Scientist: How does a nanobody grip a site where greasy loops lie beside a helix bearing both acidic and basic side chains? The target is a lipid/polyisoprenoid-binding YceI-like domain-containing protein from the Telluria group.

Target sequence: MVAGDSLVAITVRRGGPLARMGHDHVVATRQLEGFVDLDQGRTELRFRLDQLTVDEAALRKEAGLDTQPSLDAIDGTRRNMFSKVLQAQAHPWVLVRAAFEAGTKDRLRAEITLHGVTREYKVPLHLREEGATVLASGTFTVRQTDFGITPFAVFGGALAVKDELELRFAISARR

Starting nanobody: QVQLQESGGGLVQAGGSLRLSCAASGNTDIVRDMGWYRQAPGKEREFVAAITDIFGTVYADSVKGRFTISRDNAKNTVYLQMNSLKPEDTAVYYCASATLDYWGQGTQVTVSS

This is the structural model for those sequences.
């Protein structure tokens, strides 16, 4: 059973010729539902897009983001992300089904469903058992365009969100 | 439909200050992400500054540290505070929506030496 101290954090970086002074962002959730089955080497997880936090200070620091958006800018980022980019009312869930690749516990074959589109990724992980608790962590990159999402852009593309999203996960589960 | 109206331009001596305003009417969501451009005689229109929710404030190198963009969401107005003005800042200043679909009429700023 996935524990409440699990985390998925996503670093969203800016690009384009005017991006020198703007902000990158971190969005995150600790509200994960699902299970990890180590005996069968499988997991099924889901989380809601409307439960993502935007720009938690500790997570920004961990991601190396040294600017601090105002509270007004955080609110505007949340609204833009949910309504304009992710269309979260139509596609409110992110779903993950994953299994270990054959012969290893160092890599997952993960099917991620976002924006109504399912894509497969090979995801490296570090796995640790501590008593009845299992800890799985790792990082990997997805592209928004893999899921039919157009990265947000303004001023003719001079300011844009990069297609690549940097995901970090730290999943805690009890057997 | 959105209409954008600049104001606050004028003649000022070098080293002086002006504050430009861009008031929007119509769909208020459009005014949250806005920018300022300028065009000097014989030159192409160039980016000056922008205020956006996702990317924050952004400035051209030539105005960084001297100009400050801000907004008042209750008034649907974006401001450009221009300090330490130089003769090379002389231009017509335009506000524009982030999509570049809506532009104001422009306001003249003239900086005399």
């Amino acid at each position: 059973m996935v524990a409440g101290d699990s985390l998925v954090a996503i670093t969203v970086r800016r690009g384009g010729p005017l991006a020198r002074m703007g902000h990158d962002h971190v969005v995150a959730t600790r509200q994960l539902e699902g299970f990890v089955d180590l005996d069968q080497g499988r997991t099924e997880l889901r989380f809601r897009l409307d439960q993502l936090t935007v720009d938690e200070a500790a997570l920004r620091k961990e991601a190396g983001l040294d600017t601090q958006p105002s509270l007004d800018a955080i609110d505007g980022t949340r609204r833009n992300m949910f309504s304009k980019v992710l269309q979260a009312q139509a596609h409110p869930w992110v779903l993950v089904r994953a299994a270990f690749e054959a012969g290893t516990k160092d890599r997952l074959r993960a099917e991620i469903t976002l924006h109504g589109v399912t894509r497969e990724y090979k995801v490296p992980l570090h796995l640790r058992e501590e008593g009845a608790t299992v800890l799985a962590s790792g990082t990997f990159t997805v592209r928004q365009t893999d899921f039919g999402i157009t990265p947000f852009a303004v001023f003719g593309g001079a300011l844009a969100v990069k297609d690549e999203l940097e995901l970090r996960f730290a999943i805690s589960a009890r057997r | 439909q959105v209409q954008l109206q600049e104001s606050g331009g004028g003649l000022v001596q070098a080293g002086g200050s002006l504050r430009l305003s861009c008031a929007a009417s119509g769909n208020t969501d459009i005014v949250r992400d806005m920018g300022w451009y300028r065009q000097a005689p014989g030159k192409e229109r160039e980016f000056v500054a922008a205020i956006t929710d996702i990317f924050g404030t952004v400035y051209a190198d030539s105005v960084k540290g001297r100009f400050t963009i801000s907004r008042d969401n209750a008034k649907n107005t974006v401001y450009l505070q221009m300090n330490s003005l130089k003769p090379e800042d002389t231009a017509v200043y335009y506000c524009a929506s982030a999509t570049l679909d809506y532009w104001g009429q422009g306001t003249q700023v003239t900086v005399s030496s």

Colleague: It has to cover nonpolar surface while accommodating the charges. The structures and binding effects here, however plausible, are predictions rather than measurements. Numbering is sequential along each chain, with no antibody scheme, and residues are the binder's unless assigned to the target.

Scientist: In CDR2, F55 nestles among target R14, F152, V154 and L159 to V161, G56 grazes target H23, and Y59 meets target M21. In CDR3, A98 lies against target V154 and F155. What is the net effect of F55L+G56M+Y59L+A98L?

Colleague: A large predicted loss, with no reliable binding geometry. Removing rings while enlarging small residues may spoil the fit.

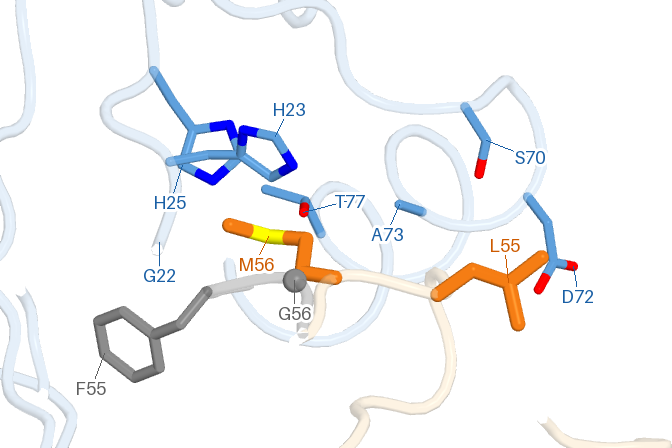
F55L and G56M overlaid on the earlier pose, with old side chains gray, new ones orange, and target residues, including G22, H23 and H25, blue. Throughout, dashed lines are the polar contacts of just the one model drawn; some don't hold up in repeat predictions, and the text doesn't count them.

Scientist: In CDR2, I54 touches target T77, N80 and F152, and V58 touches target L18 and L159. Is I54V+V58I an improvement?

Colleague: No, it is predicted to be a big step backward, and its placement is uncertain. Even these conservative mutations may disturb close packing.

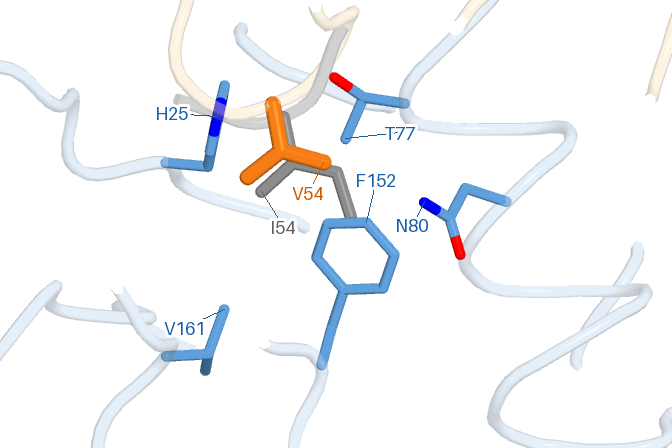
I54V near target T77, N80 and F152.

Scientist: R32 in CDR1 forms a salt bridge with target D72, close to target R79, and L100 in CDR3 rests on target F155. How does R32L+L100Y change affinity?

Colleague: Predicted affinity falls sharply, leaving no trustworthy pose. Leucine cannot keep the salt bridge, though the bulkier tyrosine could also be responsible.

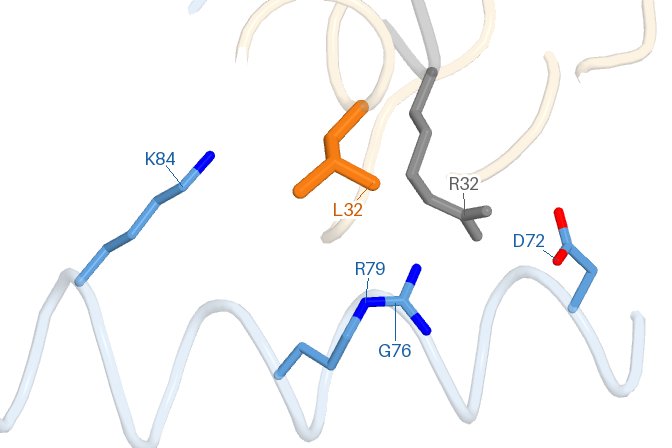
R32L near target D72 and R79.

Scientist: Does V58Y+L100P, at the contacts with target L18, L159 and F155, favour binding?

Colleague: It strongly disfavours predicted binding, and no clear pose emerges. Tyrosine may crowd its neighbours, or proline may distort CDR3.

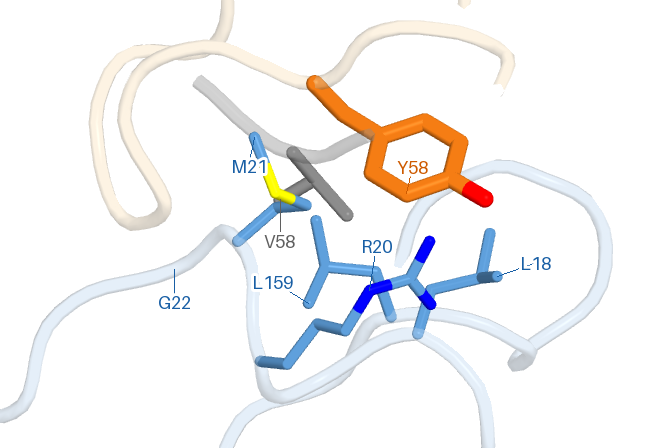
V58Y near target L18, M21 and L159.

Scientist: G35 in CDR1 skims target F155, while I54 adds a backbone hydrogen bond with target H25 to its packing. What does G35I+I54Q do overall?

Colleague: It brings a large computed loss, without dependable contacts. Perhaps position 35 lacks room, or polar glutamine suits the surface around target F152 poorly.

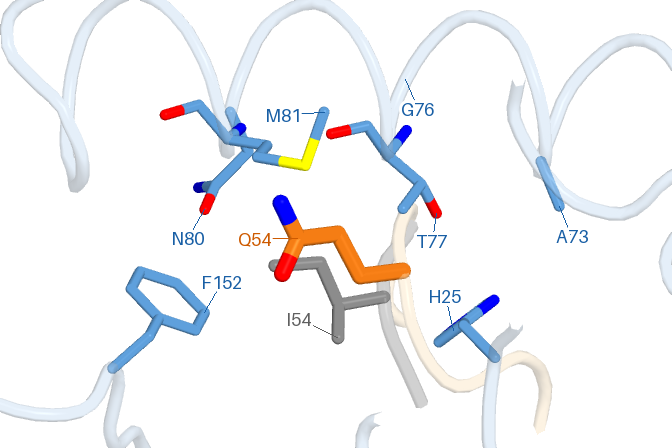
I54Q overlaid on the earlier pose near target H25, T77 and F152.

Scientist: D53 in CDR2 contacts target G76 and T77, near the like-charged target D72, and G56 borders target H23. Is D53I+G56F better?

Colleague: No, it is modelled as far worse, with its position unresolved. Any relief of repulsion may be outweighed by added bulk or the loss of glycine's flexibility.

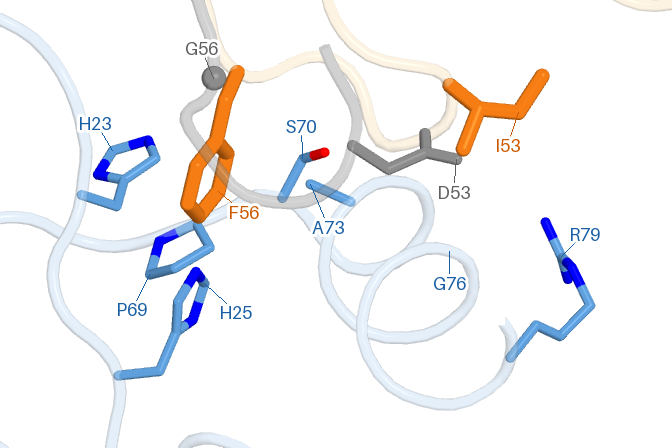
D53I and G56F overlaid on the earlier pose near target H23, A73 and G76.

Scientist: F55 sits in its largely nonpolar pocket, and S97 in CDR3 brushes target F155. What happens to affinity with F55Y+S97D?

Colleague: Predicted affinity drops steeply. No convincing pose shows why, but burying a hydroxyl or a charge could be costly.

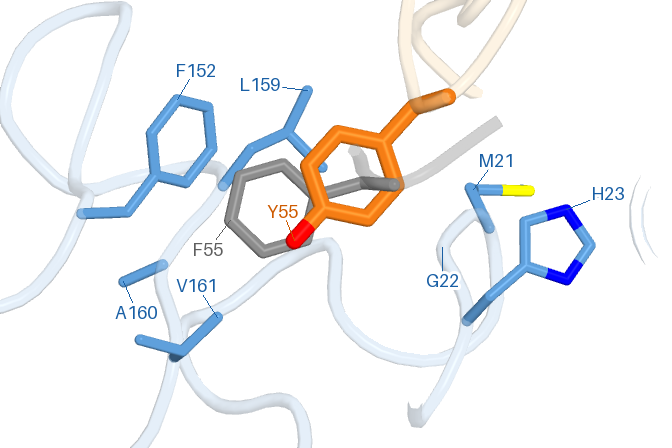
F55Y near target F152, L159 and V161.

Scientist: D53N+G56A+T57I+V58T alters the CDR2 stretch touching target G76, H23, M21 and L159, respectively. Does it favour binding?

Colleague: It heavily disfavours modelled binding. The arrangement is too uncertain to assign a cause, and the starting design remains the incumbent.

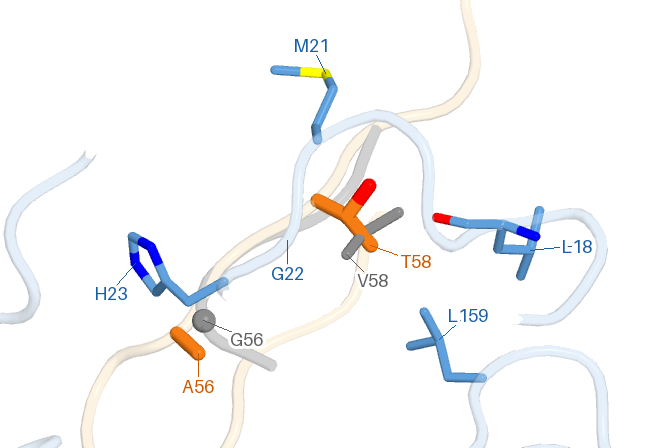
V58T and G56A overlaid on the earlier pose near target L18, H23 and L159.

Scientist: In CDR1, D29 has no lasting target contact and M34 hardly reaches target F155. What is the net effect of D29E+M34L?

Colleague: A predicted gain, so both mutations enter the incumbent. E29 forms a salt bridge with target R79, and R32 gains a hydrogen bond to the backbone of target D72. L34 still only grazes target F155, so glutamate's longer reach is the likelier explanation, though it is not tested alone.

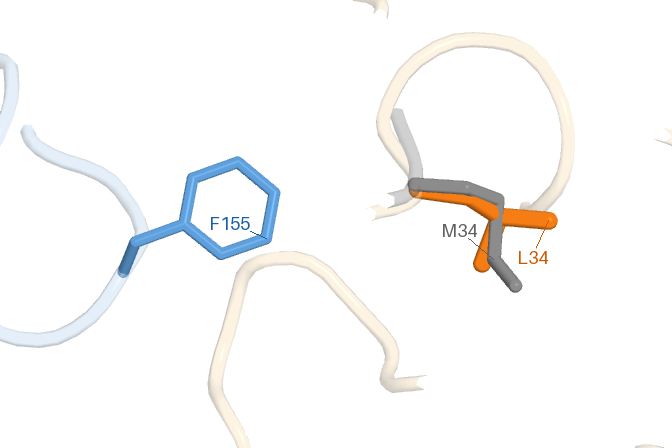
M34L beside target F155.

Scientist: T57 lightly touches target M21, and Y59 leans on it. Does T57N+Y59W improve on the incumbent?

Colleague: No, it is predicted to be on par and is not kept. N57 has no stable contact, W59 only skims target M21, and V58 loses target L18. Those contacts may tolerate some loosening.

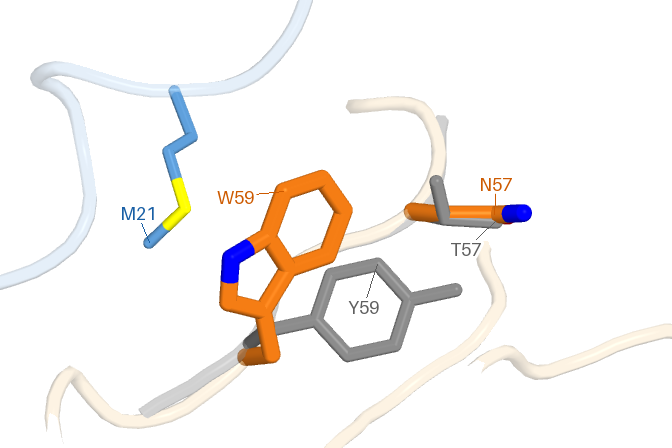
Y59W and T57N near target M21.

Scientist: E29 pairs with target R79, while nearby V31 has no regular partner. How does affinity respond to E29D+V31T?

Colleague: Predicted affinity falls a long way. D29 trades the salt bridge for packing and a backbone hydrogen bond with target K84, and T31 remains unengaged. This supports a role for glutamate's reach, although threonine may share the blame.

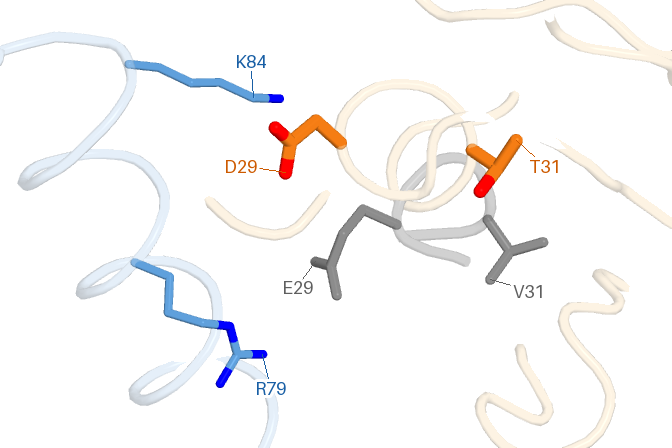
E29D and V31T with target R79 and K84.

Scientist: L34 grazes target F155, and I54 lies against target T77, N80 and F152. Does L34I+I54N help or hinder binding?

Colleague: It greatly hinders predicted binding, and no credible pose results. Asparagine, like glutamine, may be too polar here, or isoleucine's branching may disturb CDR1.

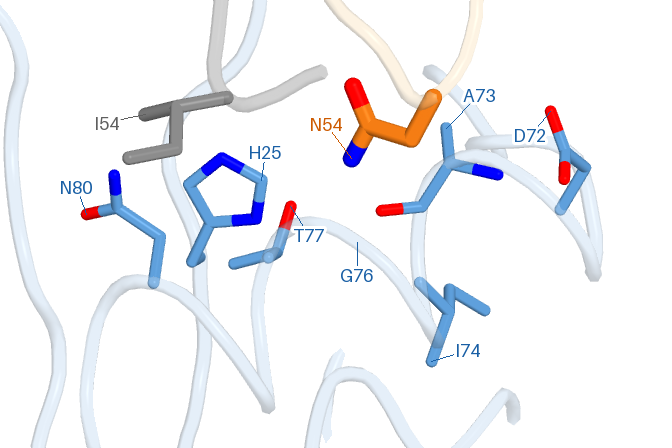
I54N overlaid on the earlier pose near target H25, T77 and N80.

Scientist: I54 has those same partners, V58 contacts target L18, M21 and L159, Y59 meets target M21, and T99 in CDR3 has no steady partner. What is the net result of I54F+V58T+Y59W+T99S?

Colleague: A computed gain, and all four are carried forward. F54 keeps its backbone hydrogen bond and gives up target N80, but adds packing against target H25 and V161. T58 retains only target L159, W59 rests on target M21, and S99 stays unengaged. The ring at 54 plausibly fills its space better, but no variant isolates it.

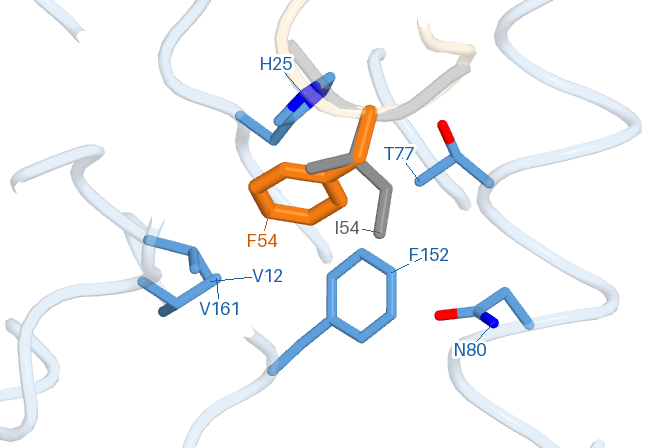
I54F among target H25, T77, F152 and V161.

Scientist: V31 still lacks a partner, and T57 just reaches target M21 and G22. Is V31G+T57N an improvement?

Colleague: Yes, a predicted improvement, and it becomes the incumbent. G31 makes no lasting contact and N57 only brushes target M21, while T52 now presses against target F155. Glycine might let the loops settle differently, but the mutated residues' own contacts don't explain the gain.

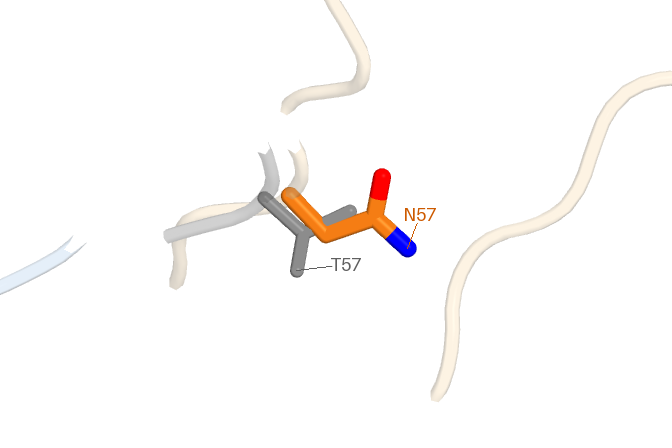
T57N, with no target residue close enough to be drawn.

Scientist: R32 pairs with target D72, F55 fills its pocket, T58 touches target M21 and L159, and A98 shares a backbone hydrogen bond with target F155. Describe the affinity change for R32D+F55V+T58V+A98S.

Colleague: Predicted affinity plunges, with no well-defined complex. Aspartate could repel target D72, and valine could leave the pocket underfilled.

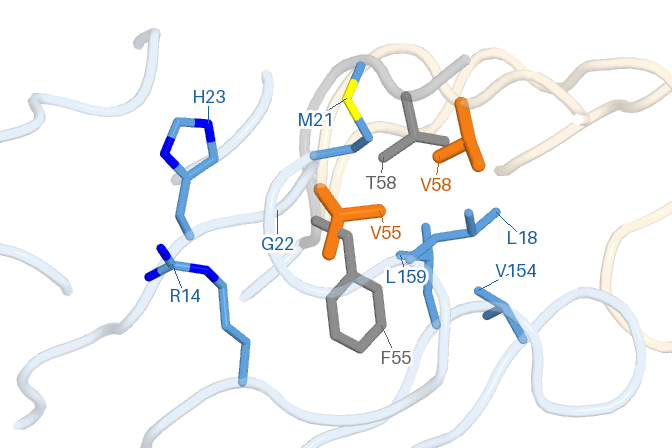
F55V and T58V near target R14, M21, V154 and L159.

Scientist: F55's partners include target F152 and V161, and T58's are target M21 and L159. Does F55Y+T58L favour binding?

Colleague: It strongly disfavours predicted binding. Y55 stays in the pocket but exchanges packing on target V161 for a hydrogen bond to its backbone. L58 adds contact with target F155, and K64 comes near the like-charged target R20. Both variants with Y55 fare badly, suggesting that burying the hydroxyl costs more than it returns, though each carries a second mutation.

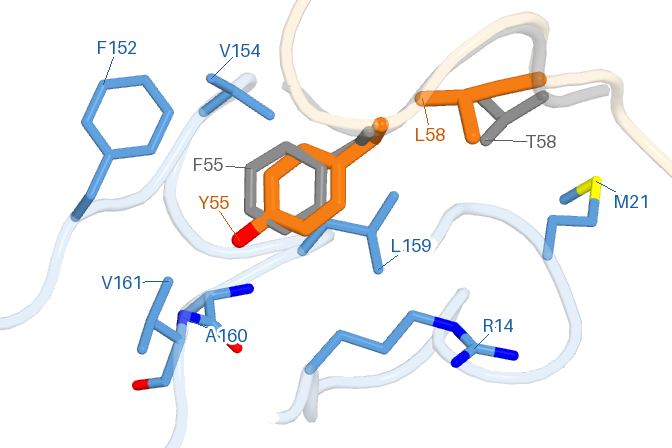
F55Y and T58L near target M21, F152, L159 and V161.

Scientist: Which design comes out best overall?

Colleague: The one carrying D29E+V31G+M34L+I54F+T57N+V58T+Y59W+T99S. It is predicted to bind far better than the start, with a confidently modelled interface.

Its sequence: QVQLQESGGGLVQAGGSLRLSCAASGNTEIGRDLGWYRQAPGKEREFVAAITDFFGNTWADSVKGRFTISRDNAKNTVYLQMNSLKPEDTAVYYCASASLDYWGQGTQVTVSS

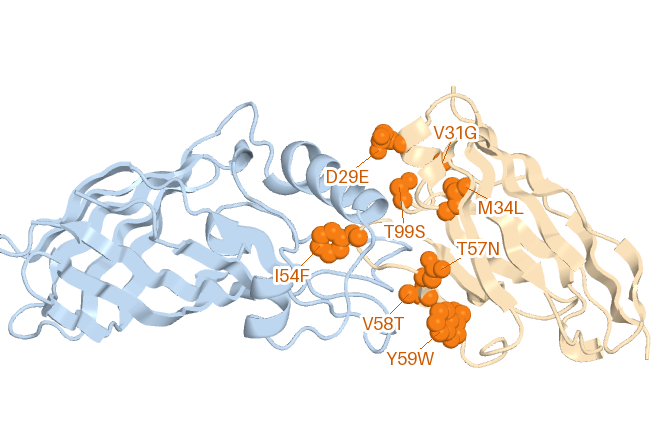
The whole final complex, with the target pale blue, the binder pale orange, and side chains that differ from the start as orange spheres.

Scientist: So what does this target want from a binder?

Colleague: The predictions favour a nonpolar centre with charge pairs around it. Phenylalanines at 54 and 55 share target F152 and V161. Y37, A50, T52, A98 and L100 surround target F155, with the small A98 also bonding backbone to backbone. F47 covers target L18, while a compact residue at 58 and an aromatic one at 59 meet target M21. Around these, the long acidic E29 reaches target R79, D61 pairs with target R20, and R32 and R71 pair with target D72.

They disfavour smaller or polar residues at 54, replacing F55 or R32, shortening E29, and enlarging G56, T58 or A98. Because every variant combines mutations, these preferences remain inferences about the individual positions.